# Exploring substitutions in a minibinder against a Cyanophyceae methyltransferase

The target was a methyltransferase from Cyanophyceae.

Target sequence: MDSYFGDFFGLMRKALVAGGSELGLGMTLFSLAVSIRASRIIEIGRFKGFSTLCLASALRFIDVGWQEPQQHKQRPDIDYTDWEAPKQRQLFSIDPFPTQDAEDLIAEANLKHYVQFINARSDEVTIEGLVDLIFIDGDHSYEGCKADVFNYVPWYLRPGGYFILHDYYGWYDDQGRNNSPVKQVIDELIEEDLFEHLLVDTGYQSFTVFRNPA

Starting minibinder: SYEEKVMELLKSLPKIAQNSNSEEAKELKAFLEKLAKEDFSPETQFWLRFNIRALMIMTKYKEDLEARAQ

In silico complex, binder last:
Amino acid sequence: MDSYFGDFFGLMRKALVAGGSELGLGMTLFSLAVSIRASRIIEIGRFKGFSTLCLASALRFIDVGWQEPQQHKQRPDIDYTDWEAPKQRQLFSIDPFPTQDAEDLIAEANLKHYVQFINARSDEVTIEGLVDLIFIDGDHSYEGCKADVFNYVPWYLRPGGYFILHDYYGWYDDQGRNNSPVKQVIDELIEEDLFEHLLVDTGYQSFTVFRNPA
Amino acid sequence: SYEEKVMELLKSLPKIAQNSNSEEAKELKAFLEKLAKEDFSPETQFWLRFNIRALMIMTKYKEDLEARAQ
């Protein structure tokens, strides 16, 4: 705890080796949350706490304060006052099937202050206010994934905020075709063009980053 | 006050919209668009515009669900 990264990389590796997710996703979750100076984050799906660790670690990293080296002139259309202000930062972690692994990992990281464990189904939860980032990795059925997107993103994601869907690949039929139900949701979102998007192909499950317009 | 009643409506919209069909969502959106013409505070105007977009998105979602059910 004597550095900004402290135990983060060690604990990240521990959770990754336990089979919780993929490195590219975890690094993206951390880096995106830091980059946008997130204060409020929703996670749907926690499992063993890999993404929970990455997101909560980002919130702590922002809080302990470091300033990017000045390499460019500041933009005149941006009010930078908010960027260094103290904030109550919170990860709302929603999963109806809690694991001791996730709670132990967050406790070991000393990140419990940042995480509200909401051990309920996503359709049973109400959050007050807007959030900066939503990570969706819950029900991987077409209907469940789509419901999570449309019940959360329009109502909770601030203008200019981001949401991420995990598992674009990894669901192949007996003819080698990708039949991922999550891929179907993502492809429909891309076609509807309601959000800017970037598919990140990790060579593994992969994920898609979406941005809510400002 | 009238503005306070509008804000109470806006807080309940996620639940109302969740239980609405696509036509009801369109009617709610049109109602909010009329309210947005009123001289409300900047905060209320922000929430009106935010919820108008949310209803537009939900209308598309509801239309898709209704089409697939046929």
């Amino acid at each position: 705890m004597d550095s900004y990264f402290g135990d983060f990389f060690g604990l990240m590796r521990k959770a990754l080796v336990a089979g919780g997710s993929e490195l590219g996703l975890g690094m993206t979750l951390f880096s995106l949350a830091v980059s946008i100076r997130a204060s409020r984050i929703i996670e749907i799906g926690r499992f063993k706490g890999f993404s929970t660790l990455c997101l909560a670690s980002a919130l702590r990293f922002i809080d302990v304060g470091w300033q990017e080296p000045q390499q460019h002139k500041q933009r005149p259309d941006i009010d930078y006052t908010d960027w260094e202000a103290p904030k109550q930062r919170q990860l709302f972690s929603i999963d109806p099937f809690p694991t001791q692994d996730a709670e132990d990992l967050i406790a070991e990281a000393n990140l419990k202050h940042y995480v509200q464990f909401i051990n309920a189904r996503s359709d049973e939860v109400t959050i007050e206010g807007l959030v900066d980032l939503i990570f969706i990795d819950g029900d991987h059925s077409y209907e469940g994934c789509k419901a999570d997107v449309f019940n959360y993103v329009p109502w909770y994601l601030r203008p200019g905020g981001y949401f991420i869907l995990h598992d674009y690949y990894g669901w192949y039929d007996d003819q080698g075709r990708n039949n991922s139900p999550v891929k179907q949701v993502i492809d429909e979102l891309i076609e509807e063009d309601l959000f800017e998007h970037l598919l990140v192909d990790t060579g593994y499950q992969s994920f898609t980053v979406f941005r809510n317009p400002a | 006050s009238y503005e306070e009643k509008v804000m109470e409506l806006l807080k309940s919209l996620p639940k109302i919209a969740q239980n609405s069909n696509s036509e009801e969502a369109k009617e709610l959106k049109a109602f909010l668009e009329k309210l947005a013409k009123e001289d409300f505070s900047p905060e209320t105007q922000f929430w009106l515009r935010f919820n108008i977009r949310a209803l537009m998105i939900m209308t598309k979602y509801k239309e898709d669900l209704e089409a697939r059910a046929q």

All structures and binding effects described here came from computational predictions, and none was measured.

## Round 1: Phe50 to histidine, Glu63 to alanine

With histidine in place of Phe50 and alanine in place of Glu63, both in helix 3, the binder ranked far lower than the starting design, which remained the current lead. Phe50 had rested against the target's Leu130, Pro154, Trp155, Leu157 and Pro159, while Glu63 had no consistent partner. The variant could not be placed reliably on the target. A more polar ring may have suited that hydrophobic patch poorly, but this round did not separate the two substitutions.

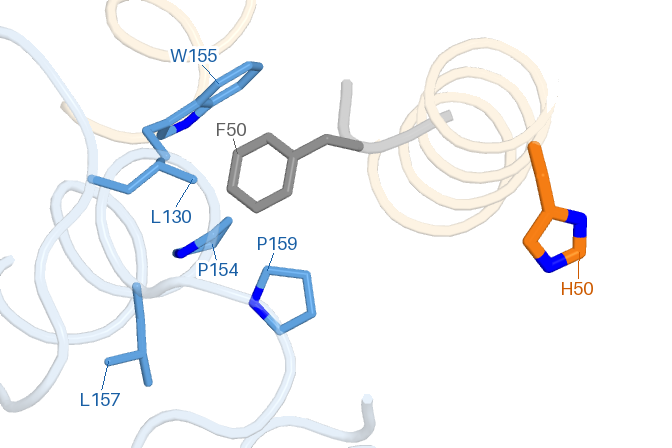
Histidine in place of Phe50, overlaid on the earlier pose, with the old side chain gray, the new one orange, and target residues Leu130, Pro154, Trp155, Leu157 and Pro159 blue. These views use one predicted model apiece and draw its polar contacts as dashes; the text counts only contacts that most of the models share.

## Round 2: Glu63 to alanine

Alanine in place of Glu63, on its own, ranked far higher and became the current lead. Neither side chain made steady contact with the target. Elsewhere, the binder's Arg53 and Lys60 stopped touching the target's Pro213 and Leu194, respectively. These contacts did not explain the gain, although alanine's preference for helices may have helped.

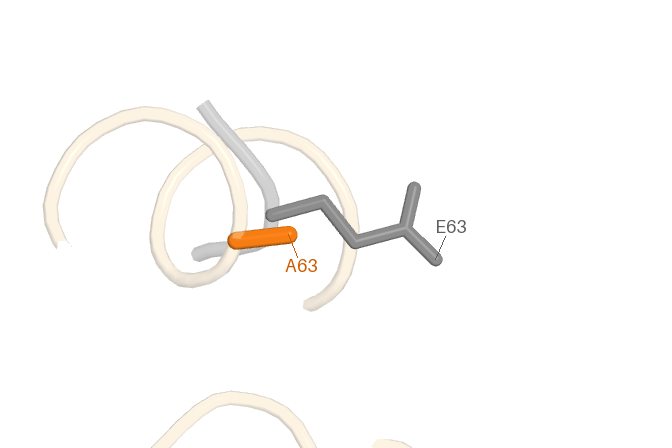
Alanine in place of Glu63, with no target residue near enough to draw.

## Round 3: Phe50 to histidine, Met58 to tyrosine

Histidine in place of Phe50, together with tyrosine in place of Met58, ranked higher, and both joined Ala63 in the current lead. His50 kept the contact with target Leu130 and traded the remaining packing for hydrogen bonds to the backbone of target Pro154 and Trp155. Further along helix 3, Tyr58 lay against the target's Phe150 and Trp155, as methionine had, and added packing and a hydrogen bond with Asn151.

This design differed from the round 1 variant only by Tyr58, so tyrosine made a large difference when His50 was present. It may have anchored the helix well enough for histidine to find its partners.

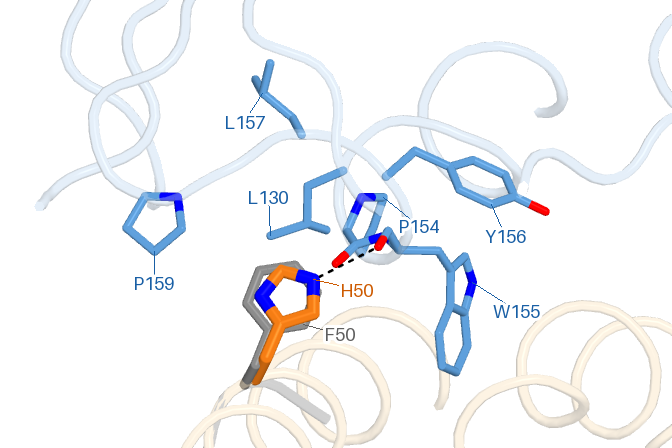
Histidine in place of Phe50, among target residues including Leu130, Pro154 and Trp155.

## Round 4: Arg68 to lysine

Lysine in place of Arg68 ranked about level with the current lead and was not kept. Near the end of helix 3, arginine had leaned on the target's Tyr142, which lysine only grazed. Close packing there appeared to matter little.

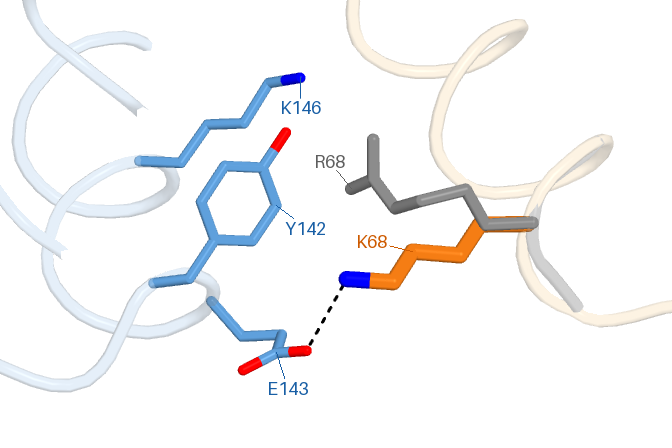
Lysine in place of Arg68, near target Tyr142, Glu143 and Lys146.

## Round 5: Pro14 and Arg68 to lysine

A variant with lysine in place of both Pro14 and Arg68 ranked far lower and was dropped. Pro14, in helix 1, had sat against the target's Trp155 and Tyr156, and Arg68 against Tyr142, but now no dependable binding arrangement was predicted. Since Lys68 alone had changed little, suspicion fell on the long, charged side chain at position 14.

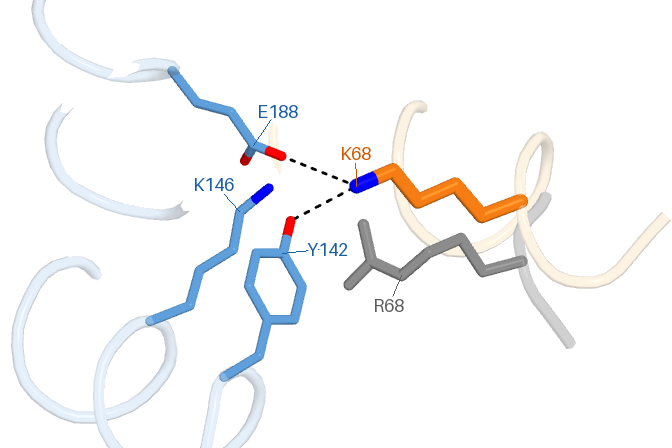
Lysine in place of Arg68, with target Tyr142, Lys146 and Glu188.

## Round 6: Tyr61 to tryptophan

Tryptophan in place of Tyr61 ranked far lower, leaving the current lead unchanged. From helix 3, tyrosine had contacted both Lys146 and Phe150 on the target, whereas tryptophan retained only Phe150. The binder's Tyr58 also lost its packing against target Asn151, and its Gln18 exchanged a hydrogen bond to target Asp123 for contact with Asn151. The larger ring may have nudged the wider interface out of position.

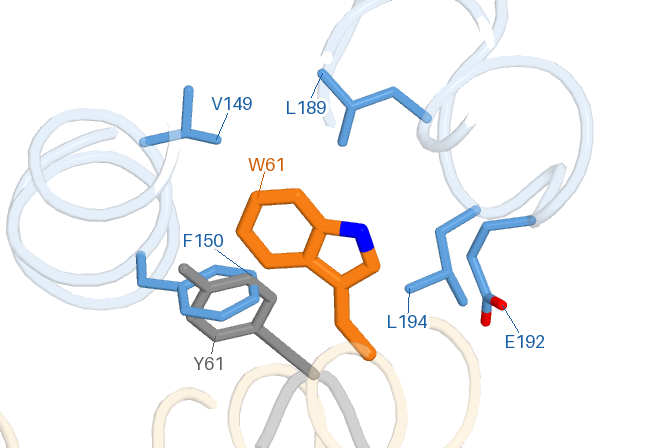
Tryptophan in place of Tyr61, with the old binder overlaid on the new pose near target Phe150, Glu192 and Leu194.

## Round 7: Trp47 to isoleucine, Tyr58 to leucine

Combining isoleucine in place of Trp47 with leucine in place of Tyr58 gave a design that ranked far lower and was set aside. Trp47, in helix 3, had covered the target's Gly129 and Leu130, while Tyr58 had engaged Phe150, Asn151 and Trp155. The variant's position on the target was uncertain. Both substitutions removed broad aromatic surfaces, and either could have been responsible.

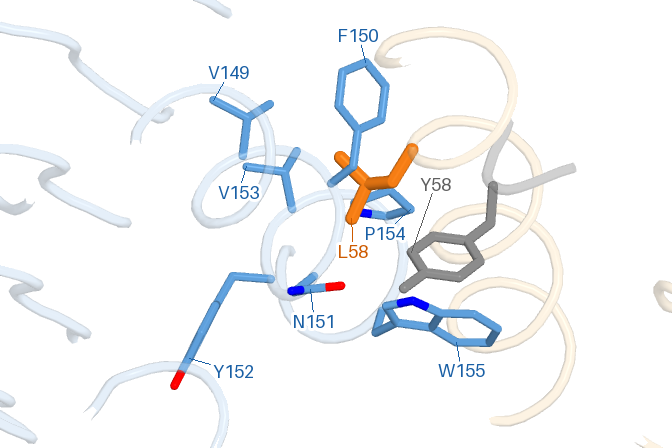
Leucine in place of Tyr58, overlaid on the earlier pose near target Phe150, Asn151 and Trp155.

## Round 8: Gln18 to serine

The ranking hardly moved with serine in place of Gln18, and the current lead kept its glutamine. That helix 1 residue had formed a hydrogen bond to the backbone of target Asp123, while the shorter serine found no regular partner. The binder's Tyr58 also lost its packing against target Asn151, so neither interaction seemed essential.

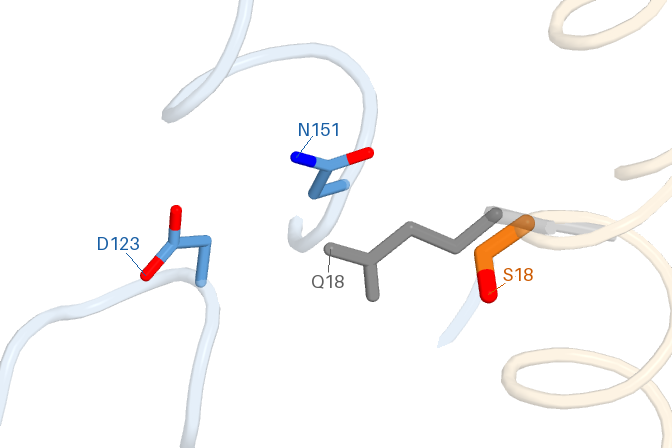
Serine in place of Gln18, with target Asp123 and Asn151.

## Round 9: His50 to serine

Serine in place of His50 ranked far lower and was discarded. Histidine had touched the target's Leu130 while bonding to the backbone of Pro154 and Trp155, and without it no convincing complex emerged. Serine can also form hydrogen bonds, but it was probably too short to reach those partners or fill the space.

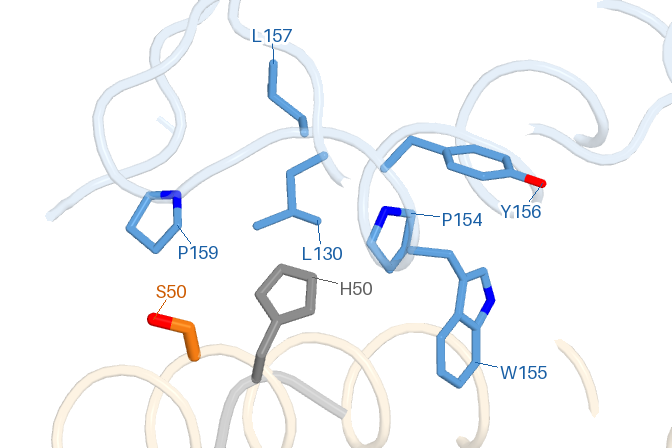
Serine in place of His50, near target Leu130, Pro154, Trp155 and Pro159.

## Round 10: Ala54 to methionine, Tyr58 to leucine

With methionine in place of Ala54 and leucine in place of Tyr58, the design ranked far lower, and neither was retained. Ala54, in helix 3, had nestled against the target's Pro154 and Trp155, and Tyr58 had bonded to Asn151. The prediction gave the variant no trustworthy placement. Crowding by methionine and loss of the tyrosine's ring and hydroxyl were both plausible causes.

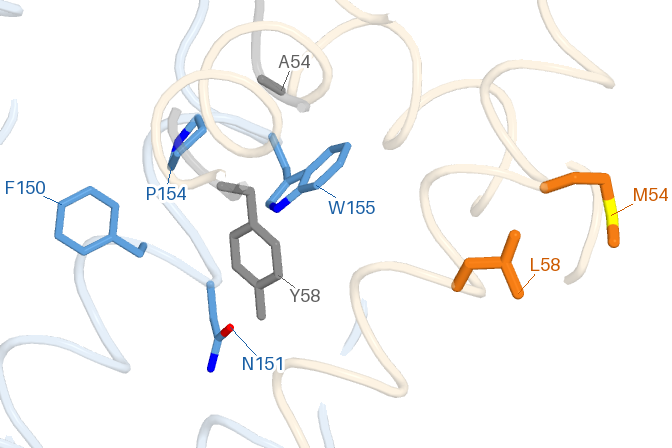
Methionine in place of Ala54 and leucine in place of Tyr58, overlaid on the earlier pose beside target Phe150, Asn151, Pro154 and Trp155.

## Round 11: Lys60 to asparagine, Tyr61 to glycine

Asparagine in place of Lys60 plus glycine in place of Tyr61 ranked far lower, so the current lead stood. Lys60 had made a salt bridge with target Glu192, which the neutral asparagine lost. Gly61 only brushed the target's Lys146 and Phe150, and may also have loosened helix 3. New contacts appeared further along that helix, but the binder's Tyr58 lost its hydrogen bond to target Asn151. Each substitution's share of the decline remained unknown.

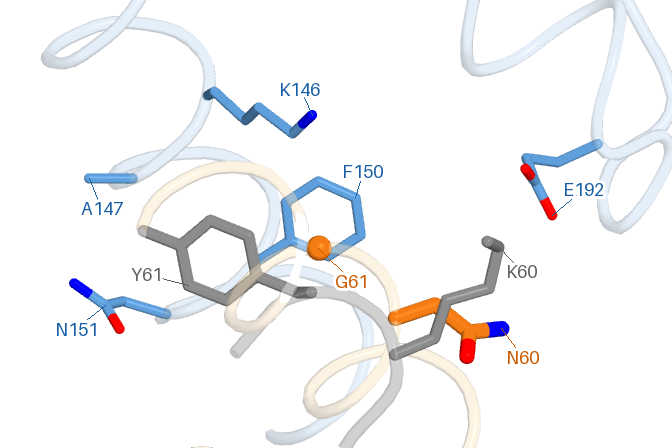
Asparagine in place of Lys60 and glycine in place of Tyr61, near target Lys146, Phe150 and Glu192.

## Round 12: Ala54 to phenylalanine

Phenylalanine in place of Ala54 ranked far lower and was not adopted. The ring met the same target residues as alanine, Pro154 and Trp155. In the binder's helix 1, however, Leu13 and Ala17 lost contact with target Trp155, and Pro14 with target Tyr156. The added bulk probably wedged that helix away from the surface.

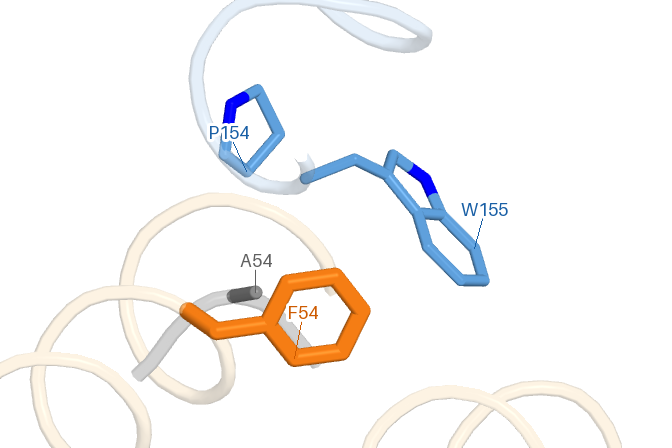
Phenylalanine in place of Ala54, beside target Pro154 and Trp155.

## Round 13: Ala17 to glutamine, Ala54 to isoleucine

The design carrying glutamine in place of Ala17 and isoleucine in place of Ala54 ranked far lower and went no further. Both alanines had touched target Trp155, from different helices, and the variant had no clearly predicted pose. This fitted the idea of limited room around that tryptophan, without isolating either substitution.

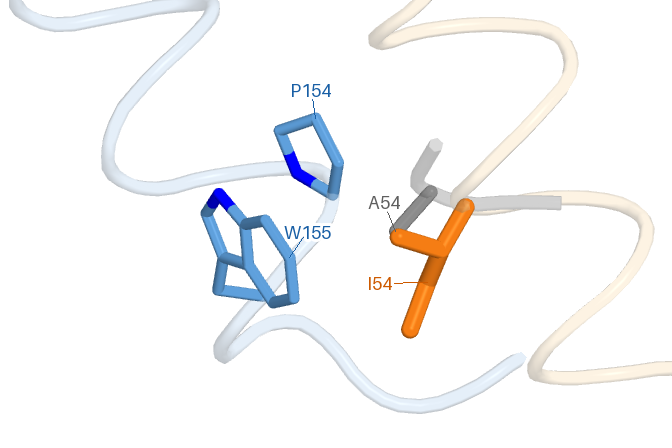
Isoleucine in place of Ala54, beside target Pro154 and Trp155.

## Round 14: Pro14 to lysine

Tried alone, lysine in place of Pro14 ranked far lower, and proline stayed. Where proline had fitted against the target's Trp155 and Tyr156, lysine left the binder without a reliable placement. This supported the reading of round 5: those aromatic rings seemed to prefer a compact, nonpolar neighbor.

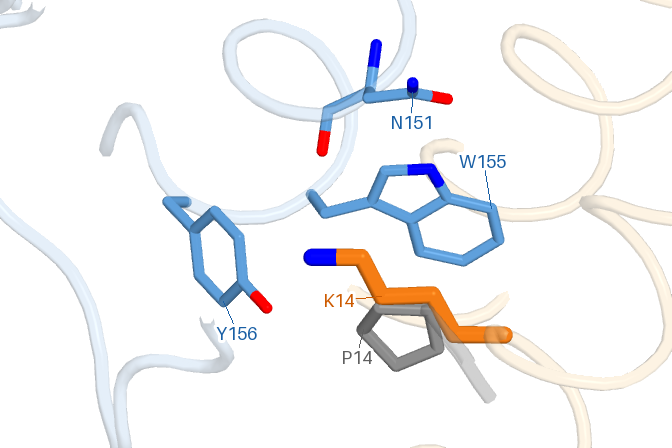
Lysine in place of Pro14, overlaid on the earlier pose near target Asn151, Trp155 and Tyr156.

## Round 15: Leu13 to lysine, Phe46 to methionine

Lysine in place of Leu13, paired with methionine in place of Phe46, ranked far lower and was rejected. In helix 1, leucine had pressed against target Trp155, which lysine scarcely reached. In helix 3, phenylalanine had spanned target Leu130 and Pro159, but methionine held only Pro159. Reduced hydrophobic packing at either site could have accounted for the drop.

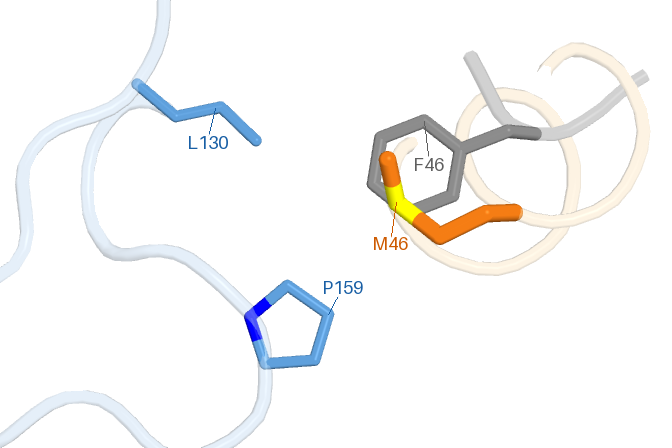
Methionine in place of Phe46, with target Leu130 and Pro159.

## Round 16: Pro14 to serine, Ala17 to glutamine

With serine in place of Pro14 and glutamine in place of Ala17, the binder ranked far lower than the current lead, which was retained. Both original residues had offered small nonpolar surfaces to target Trp155, and the variant could not be docked with confidence. Added polarity at either position, or glutamine's length, may have spoiled the fit.

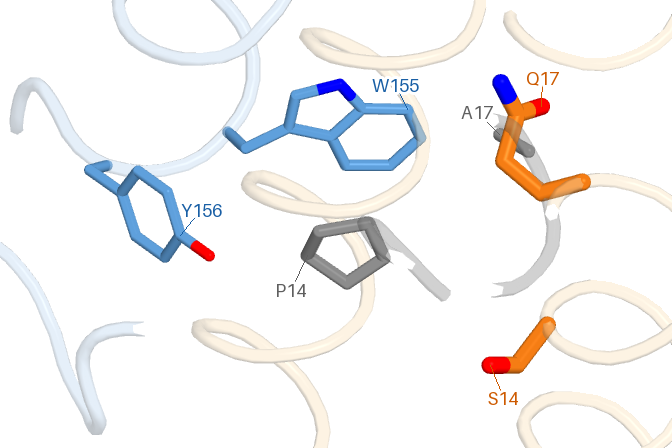
Serine in place of Pro14 and glutamine in place of Ala17, overlaid on the earlier pose beside target Trp155 and Tyr156.

## Round 17: Ala17 to glycine

Glycine in place of Ala17 ranked far lower and was not carried forward. It removed the methyl group that had touched target Trp155, and the modelled binding position became uncertain. Lost packing, a more flexible helix 1, or both could have been the cause.

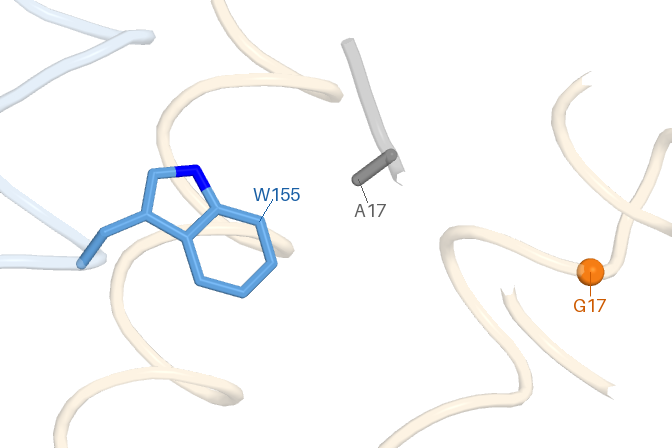
Glycine in place of Ala17, overlaid on the earlier pose next to target Trp155.

## The resulting design

The best design came from round 3, with histidine in place of Phe50, tyrosine in place of Met58 and alanine in place of Glu63. It ranked far higher than the start, and its interface was predicted with confidence.

Final sequence: SYEEKVMELLKSLPKIAQNSNSEEAKELKAFLEKLAKEDFSPETQFWLRHNIRALMIYTKYKADLEARAQ

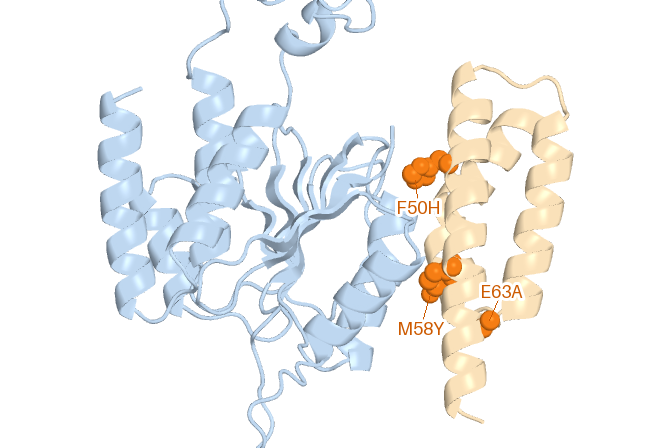
The whole final complex, with the target pale blue, the binder pale orange, and the substituted side chains His50, Tyr58 and Ala63 as orange spheres.

## What this target wants from a binder

The predictions favored a close nonpolar fit around the target's Trp155, supplied by the binder's Leu13, Pro14, Ala17, Ala54 and Leu55. Size appeared to matter: proline suited position 14, and alanine suited 17 and 54. Lysine at 14, glycine at 17 and phenylalanine at 54 were each enough to lower the ranking sharply.

Along the binder's helix 3, the predictions favored rings able to combine packing with hydrogen bonds: Tyr58 at the target's Phe150 and Asn151 and, in its company, His50 at the backbone of target Pro154 and Trp155. Serine at 50 and tryptophan in place of Tyr61 were substitutions to avoid. The binder's Phe46 and Trp47 over target Leu130, and its Lys60 opposite target Glu192, also looked worth keeping, although they were changed only in pairs with other positions.

At the edges, binder positions 18 and 68 tolerated serine and lysine, respectively. Position 63 made no steady contact with the target, yet the predictions strongly favored alanine over glutamate there.